Binding a helical protein surface poses a chemical problem: nonpolar groups must fit together closely enough to exclude water, while any polar group buried in the process needs a new hydrogen-bonding partner. The site considered here, on a response regulator transcription factor from an Acidisphaera species, is largely helical and mixes nonpolar with charged side chains. The binder is a nanobody. All structures and binding outcomes described here are computed, not measured.

Target sequence, possibly one domain of the protein: MDYRVLIVDDSKLARMALSKSVMTLYPNWRLVEAQNADAAMALALALAERIDIALIDYNMPGQNGLSFIPGQDGLSFAADLLFLHPEMPMALISGNFQEDIVARTKALGLTFLEKPHWQDGLAVFLSDAERRLSGQ

Starting nanobody: QVQLVESGGGLVQAEGSLRLSCLVSGDIFSDAAMGWYRQAPGKQREFVARIFISGYLDYADSVRGRFTISKDNSKKTLYLQMGSLQPEDTAVYYCRLSYLREYWGQGTQVTVSS

Co-folded model of the target and the binder:
Amino acid sequence: MDYRVLIVDDSKLARMALSKSVMTLYPNWRLVEAQNADAAMALALALAERIDIALIDYNMPGQNGLSFIPGQDGLSFAADLLFLHPEMPMALISGNFQEDIVARTKALGLTFLEKPHWQDGLAVFLSDAERRLSGQ
Amino acid sequence: QVQLVESGGGLVQAEGSLRLSCLVSGDIFSDAAMGWYRQAPGKQREFVARIFISGYLDYADSVRGRFTISKDNSKKTLYLQMGSLQPEDTAVYYCRLSYLREYWGQGTQVTVSS
Repeated sequence: MDYRVLIVDDSKLARMALSKSVMTLYPNWRLVEAQNADAAMALALALAERIDIALIDYNMPGQNGLSFIPGQDGLSFAADLLFLHPEMPMALISGNFQEDIVARTKALGLTFLEKPHWQDGLAVFLSDAERRLSGQ
Repeated sequence: QVQLVESGGGLVQAEGSLRLSCLVSGDIFSDAAMGWYRQAPGKQREFVARIFISGYLDYADSVRGRFTISKDNSKKTLYLQMGSLQPEDTAVYYCRLSYLREYWGQGTQVTVSS
């Protein structure tokens, strides 16, 4: 199956690194990129766009420059995306390991991937996601 | 602990209006994505309208332009303003809230006579 992976991160360099890793592991999969939560939500709601898997940066800036709390928009976006697609495999990528943030990520059923060494965890996550999606 | 109670349904003539309310008990109202769904007899439950945590609004094509979803955080109440009602809008309308898990109300009947 040729799944579509949404990558949400405000850093172009980070999106390129994630995109390269996904395409190395699954060269037939498709990528959809967004630099912020608003763009990502618009893509997720479009009837022509089918999103199967999401990789979300926790530390995204707030919408319209209103958020000064690190990662709040990334986790809020993940929660909104789960409201739309409750069974979608999602990973939250963060350099923030506070026990509270990790616990909230787990409570939502998301995989937590720790910066800067997310590559091995990403491979495991994508393998598990493929298995979940194909067994549906 | 979290309970959703719909109200405001009833019988209305075609082209009429109704406003549905969903009162949410508990402290999670401001932190939750919420929406309205409906189920007509013999049909599957279908999406009507939703409001995301971000404040973004989404509507089913069949209701866009006729229905408006909104919420009042001070009253912990989600609303659905329904205008230009038609007989095909007849259904039980359900409130849905998502916060770590999914919550549903018991529903309110809307009947639109021709």

Residues are numbered sequentially along each chain, without an antibody numbering scheme, and all mutations are in the nanobody. In the starting model, its A33 (CDR1), R50 and F52 (CDR2), and R96 and S98 (CDR3) surround the target's F83. The nanobody's F52 and Y56 meet the target's M41 and L45, the backbone at I53 and S54 hydrogen-bonds to the target's D80, and L100 rests against the target's L108.

## Round 1: S98P

S98P comes out behind the starting design in the prediction. The CDR3 serine lies against the target's F83, whereas the proline variant cannot be placed reliably on the target. Proline removes a backbone NH and restricts backbone rotation, which may disturb the shape of the loop. The serine is retained.

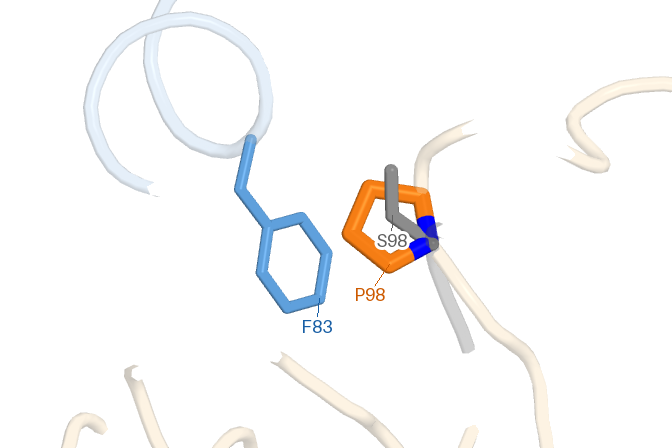
S98P beside the target's F83, with the old side chain in gray, the new one in orange and target residues in blue. In every panel, a dashed line is a polar contact in that particular model; the discussion ignores those that don't recur across predictions.

## Round 2: Y56T

The prediction puts Y56T ahead of the starting design. The CDR2 tyrosine lies against the target's M41 and L45, while the smaller threonine only grazes L45. The lost contact does not itself explain the gain, though it suggests that an aromatic ring is dispensable here. Y56T is carried forward.

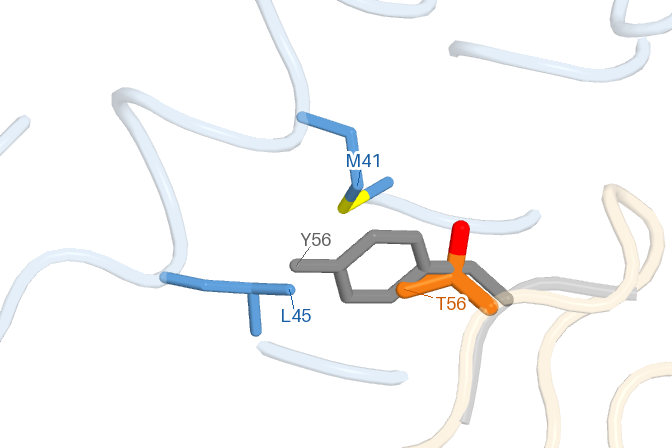
Y56T with the target's M41 and L45.

## Round 3: A33V+F52L

With A33V+F52L, the design comes out far behind the best design so far in the prediction. Before the mutations, A33 touches the target's F83, and F52 spreads across the target's M41, L45, D80, F83 and L84. Afterwards there is no dependable binding pose. Valine may crowd F83, or leucine may fail to cover the surface reached by the flat phenyl ring. The two effects cannot be separated, and neither mutation is kept.

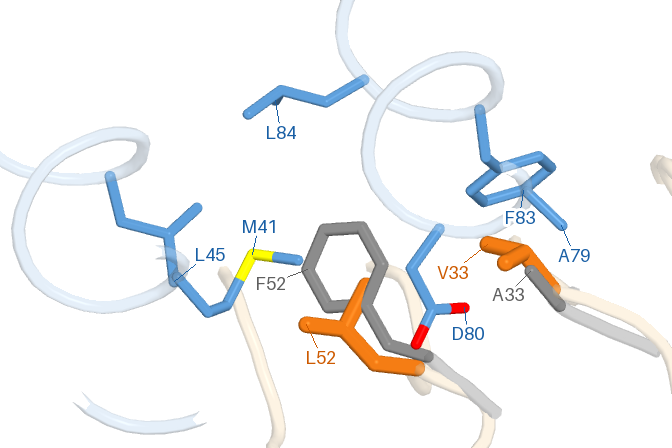
A33V+F52L laid onto the earlier design's pose, with the target's M41, L45, A79, D80, F83 and L84.

## Round 4: A33R+R96Q

A33R+R96Q falls far behind in the prediction. Both original residues contact the target's F83, and R96 also donates a hydrogen bond to its backbone. The model of the variant is too uncertain to assign new contacts. A long, charged arginine may not fit in place of a methyl group, and glutamine, although able to donate hydrogen bonds, has less reach than the arginine it replaces. Either change could be responsible, and the pair is discarded.

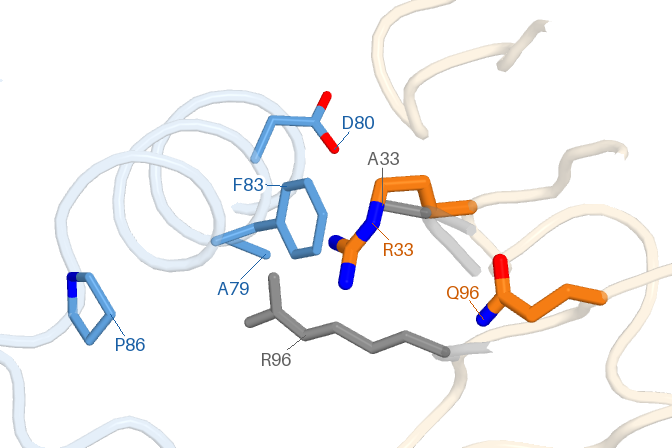
A33R+R96Q near the target's A79, D80, F83 and P86.

## Round 5: A33D

On its own, A33D leaves the design far behind in the prediction. The alanine's contact with the target's F83 gives way to a complex with no well-defined arrangement. Aspartate would bring a carboxylate against a nonpolar ring and near the target's acidic D80, so added bulk, loss of hydration and charge repulsion are all plausible causes. A33 stays.

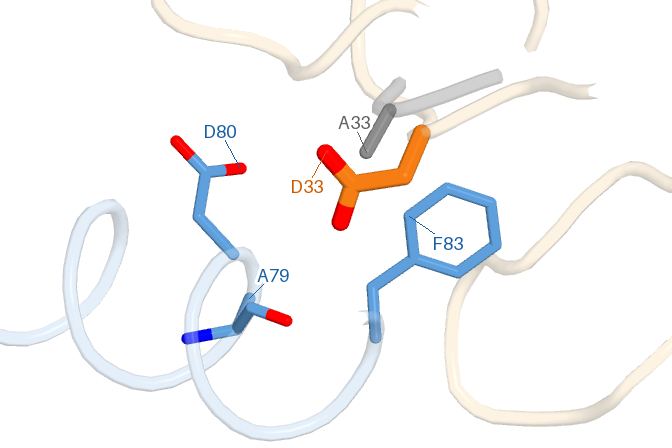
A33D with the target's A79, D80 and F83.

## Round 6: A33S+I53V

The pair A33S+I53V comes out far behind the best design so far in the prediction. Originally A33 meets the target's F83, while I53 lies against the target's D80 and hydrogen-bonds to it through the backbone. Although both mutations are conservative, the variant has no reliable pose. Serine adds a hydroxyl at a nonpolar contact, and valine shortens the side chain next to D80. Every variant that replaces A33 has fared badly, consistent with a tight, nonpolar space, but a contribution from I53V cannot be excluded. Both are dropped.

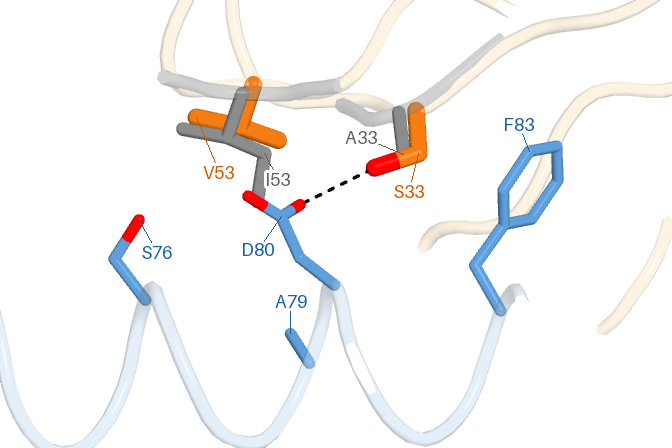
A33S+I53V near the target's S76, A79, D80 and F83.

## Round 7: R96F

In the prediction, R96F comes out far behind. The arginine both lies against the target's F83 and hydrogen-bonds to its backbone, and with phenylalanine the nanobody is no longer docked with any certainty. An aromatic ring might seem a natural partner for F83, but it cannot donate that hydrogen bond, which may be what fixes CDR3 in place. R96 is retained.

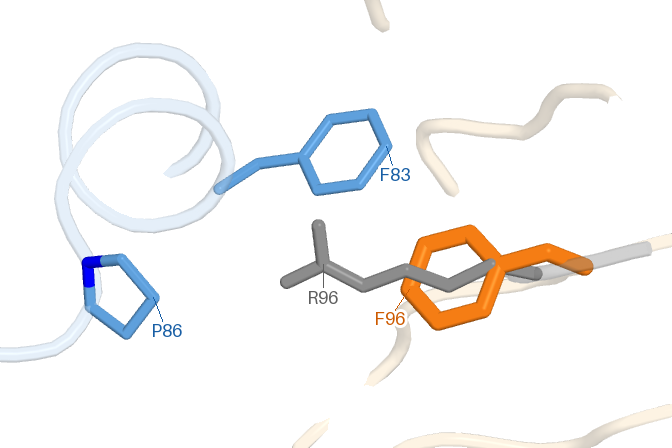
R96F beside the target's F83 and P86.

## Round 8: S98L+E102D

S98L+E102D moves ahead of the best design so far in the prediction. Where the serine touches only the target's F83, leucine also reaches the target's L82. Position 102, also in CDR3, makes no persistent contact with the target as either glutamate or aspartate. Better coverage of a nonpolar helical surface by leucine is the likelier explanation, although this round does not separate the mutations. Both are carried forward.

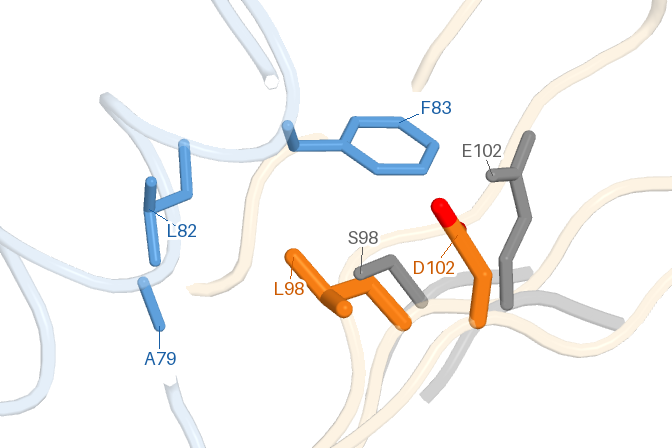
S98L+E102D with the target's A79, L82 and F83.

## Round 9: F29L

F29L comes out ahead in the prediction. Neither phenylalanine nor leucine at this CDR1 position is in steady contact with the target. Elsewhere, the nanobody's S54 loses a contact with the target's Q63. These contacts do not account for the improvement, and an indirect effect on loop shape is only a possibility. F29L joins the best design so far.

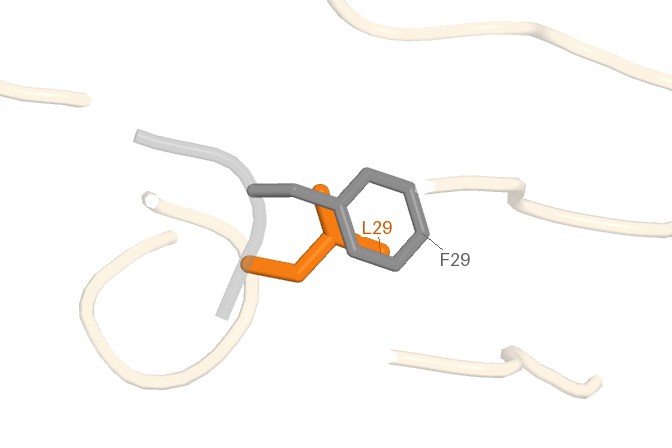
F29L, with no target residue close enough to be drawn.

## Round 10: R96L

The prediction places R96L far behind the best design so far. In place of the arginine's side-chain contact and hydrogen bond with the target's F83, there is no trustworthy pose. Aliphatic and aromatic replacements have now each been unfavorable as single mutations, which suggests that nonpolar contact cannot substitute for a long, positively charged hydrogen-bond donor. The arginine stays.

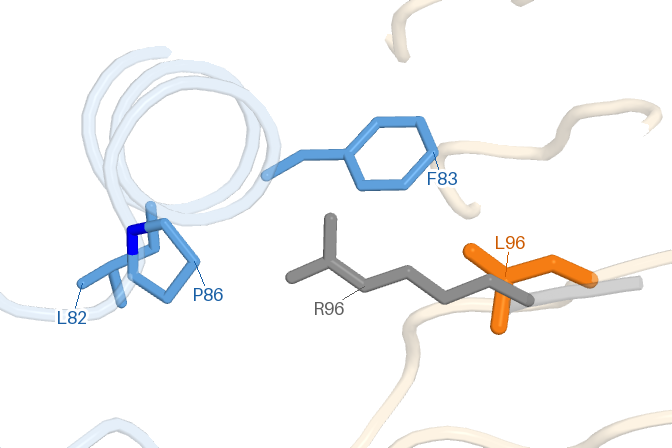
R96L near the target's L82, F83 and P86.

## Round 11: D102E

D102E, which restores the original glutamate, comes out about level in the prediction. Neither acidic side chain engages the target consistently. Because this reversal makes little difference, the gain in round 8 can reasonably be attributed to S98L. The best design so far keeps D102.

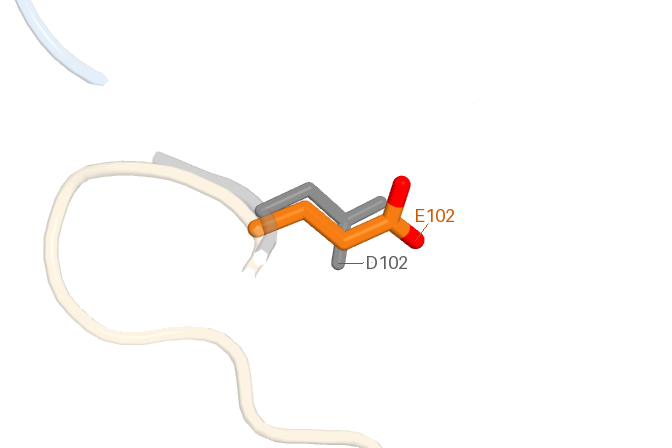
D102E, with no target residue near enough to be shown.

## Round 12: L97F

With L97F, the design drops far behind in the prediction. This CDR3 leucine only brushes the target's F83, and phenylalanine makes no lasting contact with the target. The nanobody's F52 also loses its contact with F83. The larger ring may rearrange the surrounding loops, so a residue that contributes little directly could still support the binding surface. L97 is retained.

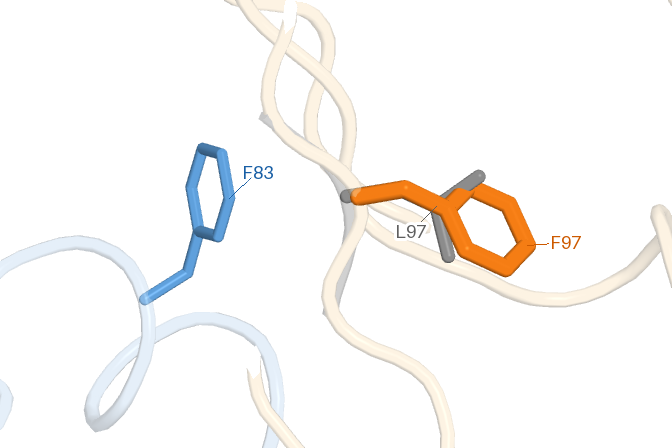
L97F with the target's F83.

## Round 13: L98W

L98W comes out behind the best design so far in the prediction. In the current model, L98 contacts the target's A79, L82, F83 and L108, and tryptophan contacts the same residues. Meanwhile, the nanobody's L100 shifts from the target's R104 to L108. The indole thus reaches no new partner, and its bulk may displace the neighboring part of CDR3. Leucine is kept.

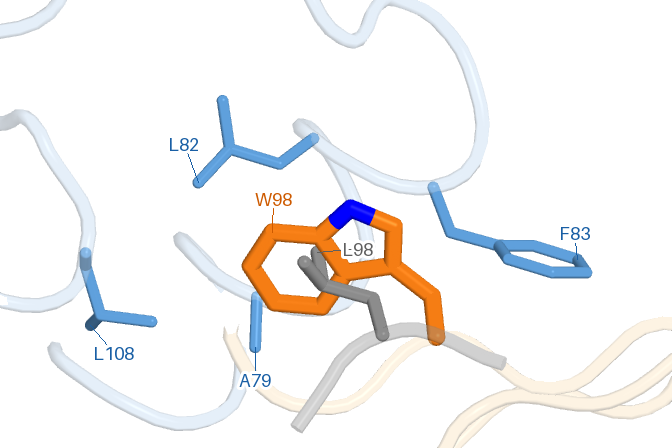
L98W against the target's A79, L82, F83 and L108.

## Round 14: G35F+R50Y

For G35F+R50Y, the prediction is far behind that of the best design so far. G35, at the end of CDR1, makes only marginal contact with the target's F83, while R50 lies against the target's F83 and L84. The variant gives no credible docked arrangement. A ring at position 35 may fill space that F83 needs, and tyrosine at position 50 lacks arginine's flexibility and charge. Their separate effects are unknown, and neither is adopted.

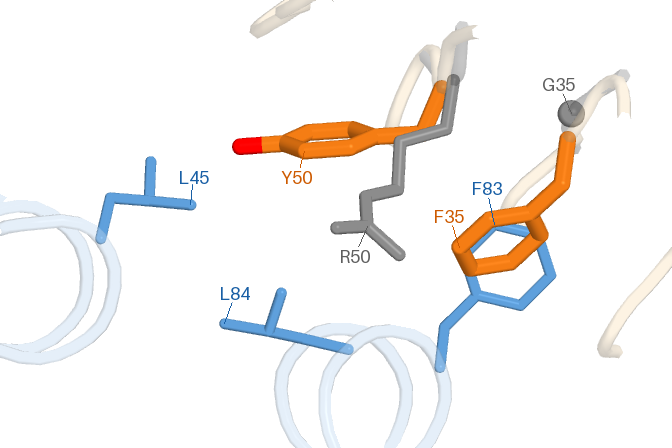
G35F+R50Y laid onto the earlier design's pose, with the target's L45, F83 and L84.

## Round 15: L98K

L98K finishes far behind in the prediction. Of leucine's contacts with the target's A79, L82, F83 and L108, lysine preserves only that with F83, and the nanobody's L100 loses its contact with the target's R104. An unbranched chain ending in a charge is probably a poor match for this nonpolar patch, and repulsion from R104 may add to the cost. L98 remains.

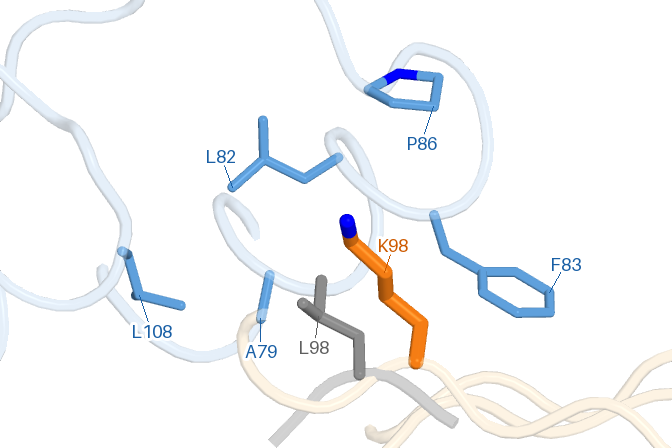
L98K near the target's A79, L82, F83, P86 and L108.

## The final design

The best design overall carries F29L+Y56T+S98L+E102D. It comes out far ahead of the starting nanobody in the prediction, and its interface is modelled with confidence.

Final nanobody: QVQLVESGGGLVQAEGSLRLSCLVSGDILSDAAMGWYRQAPGKQREFVARIFISGTLDYADSVRGRFTISKDNSKKTLYLQMGSLQPEDTAVYYCRLLYLRDYWGQGTQVTVSS

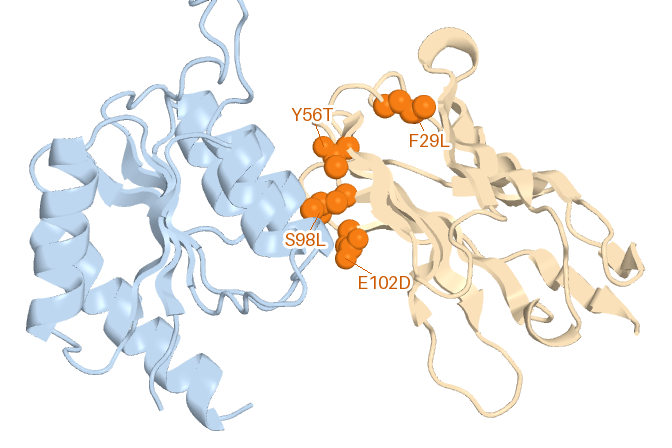
The final complex, with the target in pale blue, the nanobody in pale orange and side chains that differ from the start as orange spheres.

## What the predictions favor at this site

The predicted interface centers on the target's F83, which is enclosed by the nanobody's A33, R50, F52, R96 and L98. The predictions favor a small, nonpolar alanine at position 33 and arginine at position 96, where it can hydrogen-bond to the F83 backbone. At position 98 they favor a medium-sized aliphatic side chain covering the target's A79, L82, F83 and L108, with leucine preferred over serine, tryptophan and lysine.

In CDR2, F52 spans the target's M41, L45, D80, F83 and L84, and the backbone at I53 and S54 hydrogen-bonds to D80. Keeping F52, I53, R50 and G35 is consistent with the predictions, although each was changed only in a paired mutation. The nanobody's L100, never mutated, rests on the target's R104. Threonine is favored over tyrosine at position 56 and leucine over phenylalanine at 29, for reasons the contacts leave open, while position 102 accepts either acidic residue.

The predictions disfavor charge at position 33, nonpolar replacements for R96, a phenyl ring at 97, and proline, excess bulk or a positive charge at 98. Overall, they favor preserving the close fit and hydrogen bonds around the target's F83 and D80 while covering the adjacent nonpolar patch with a side chain of moderate size.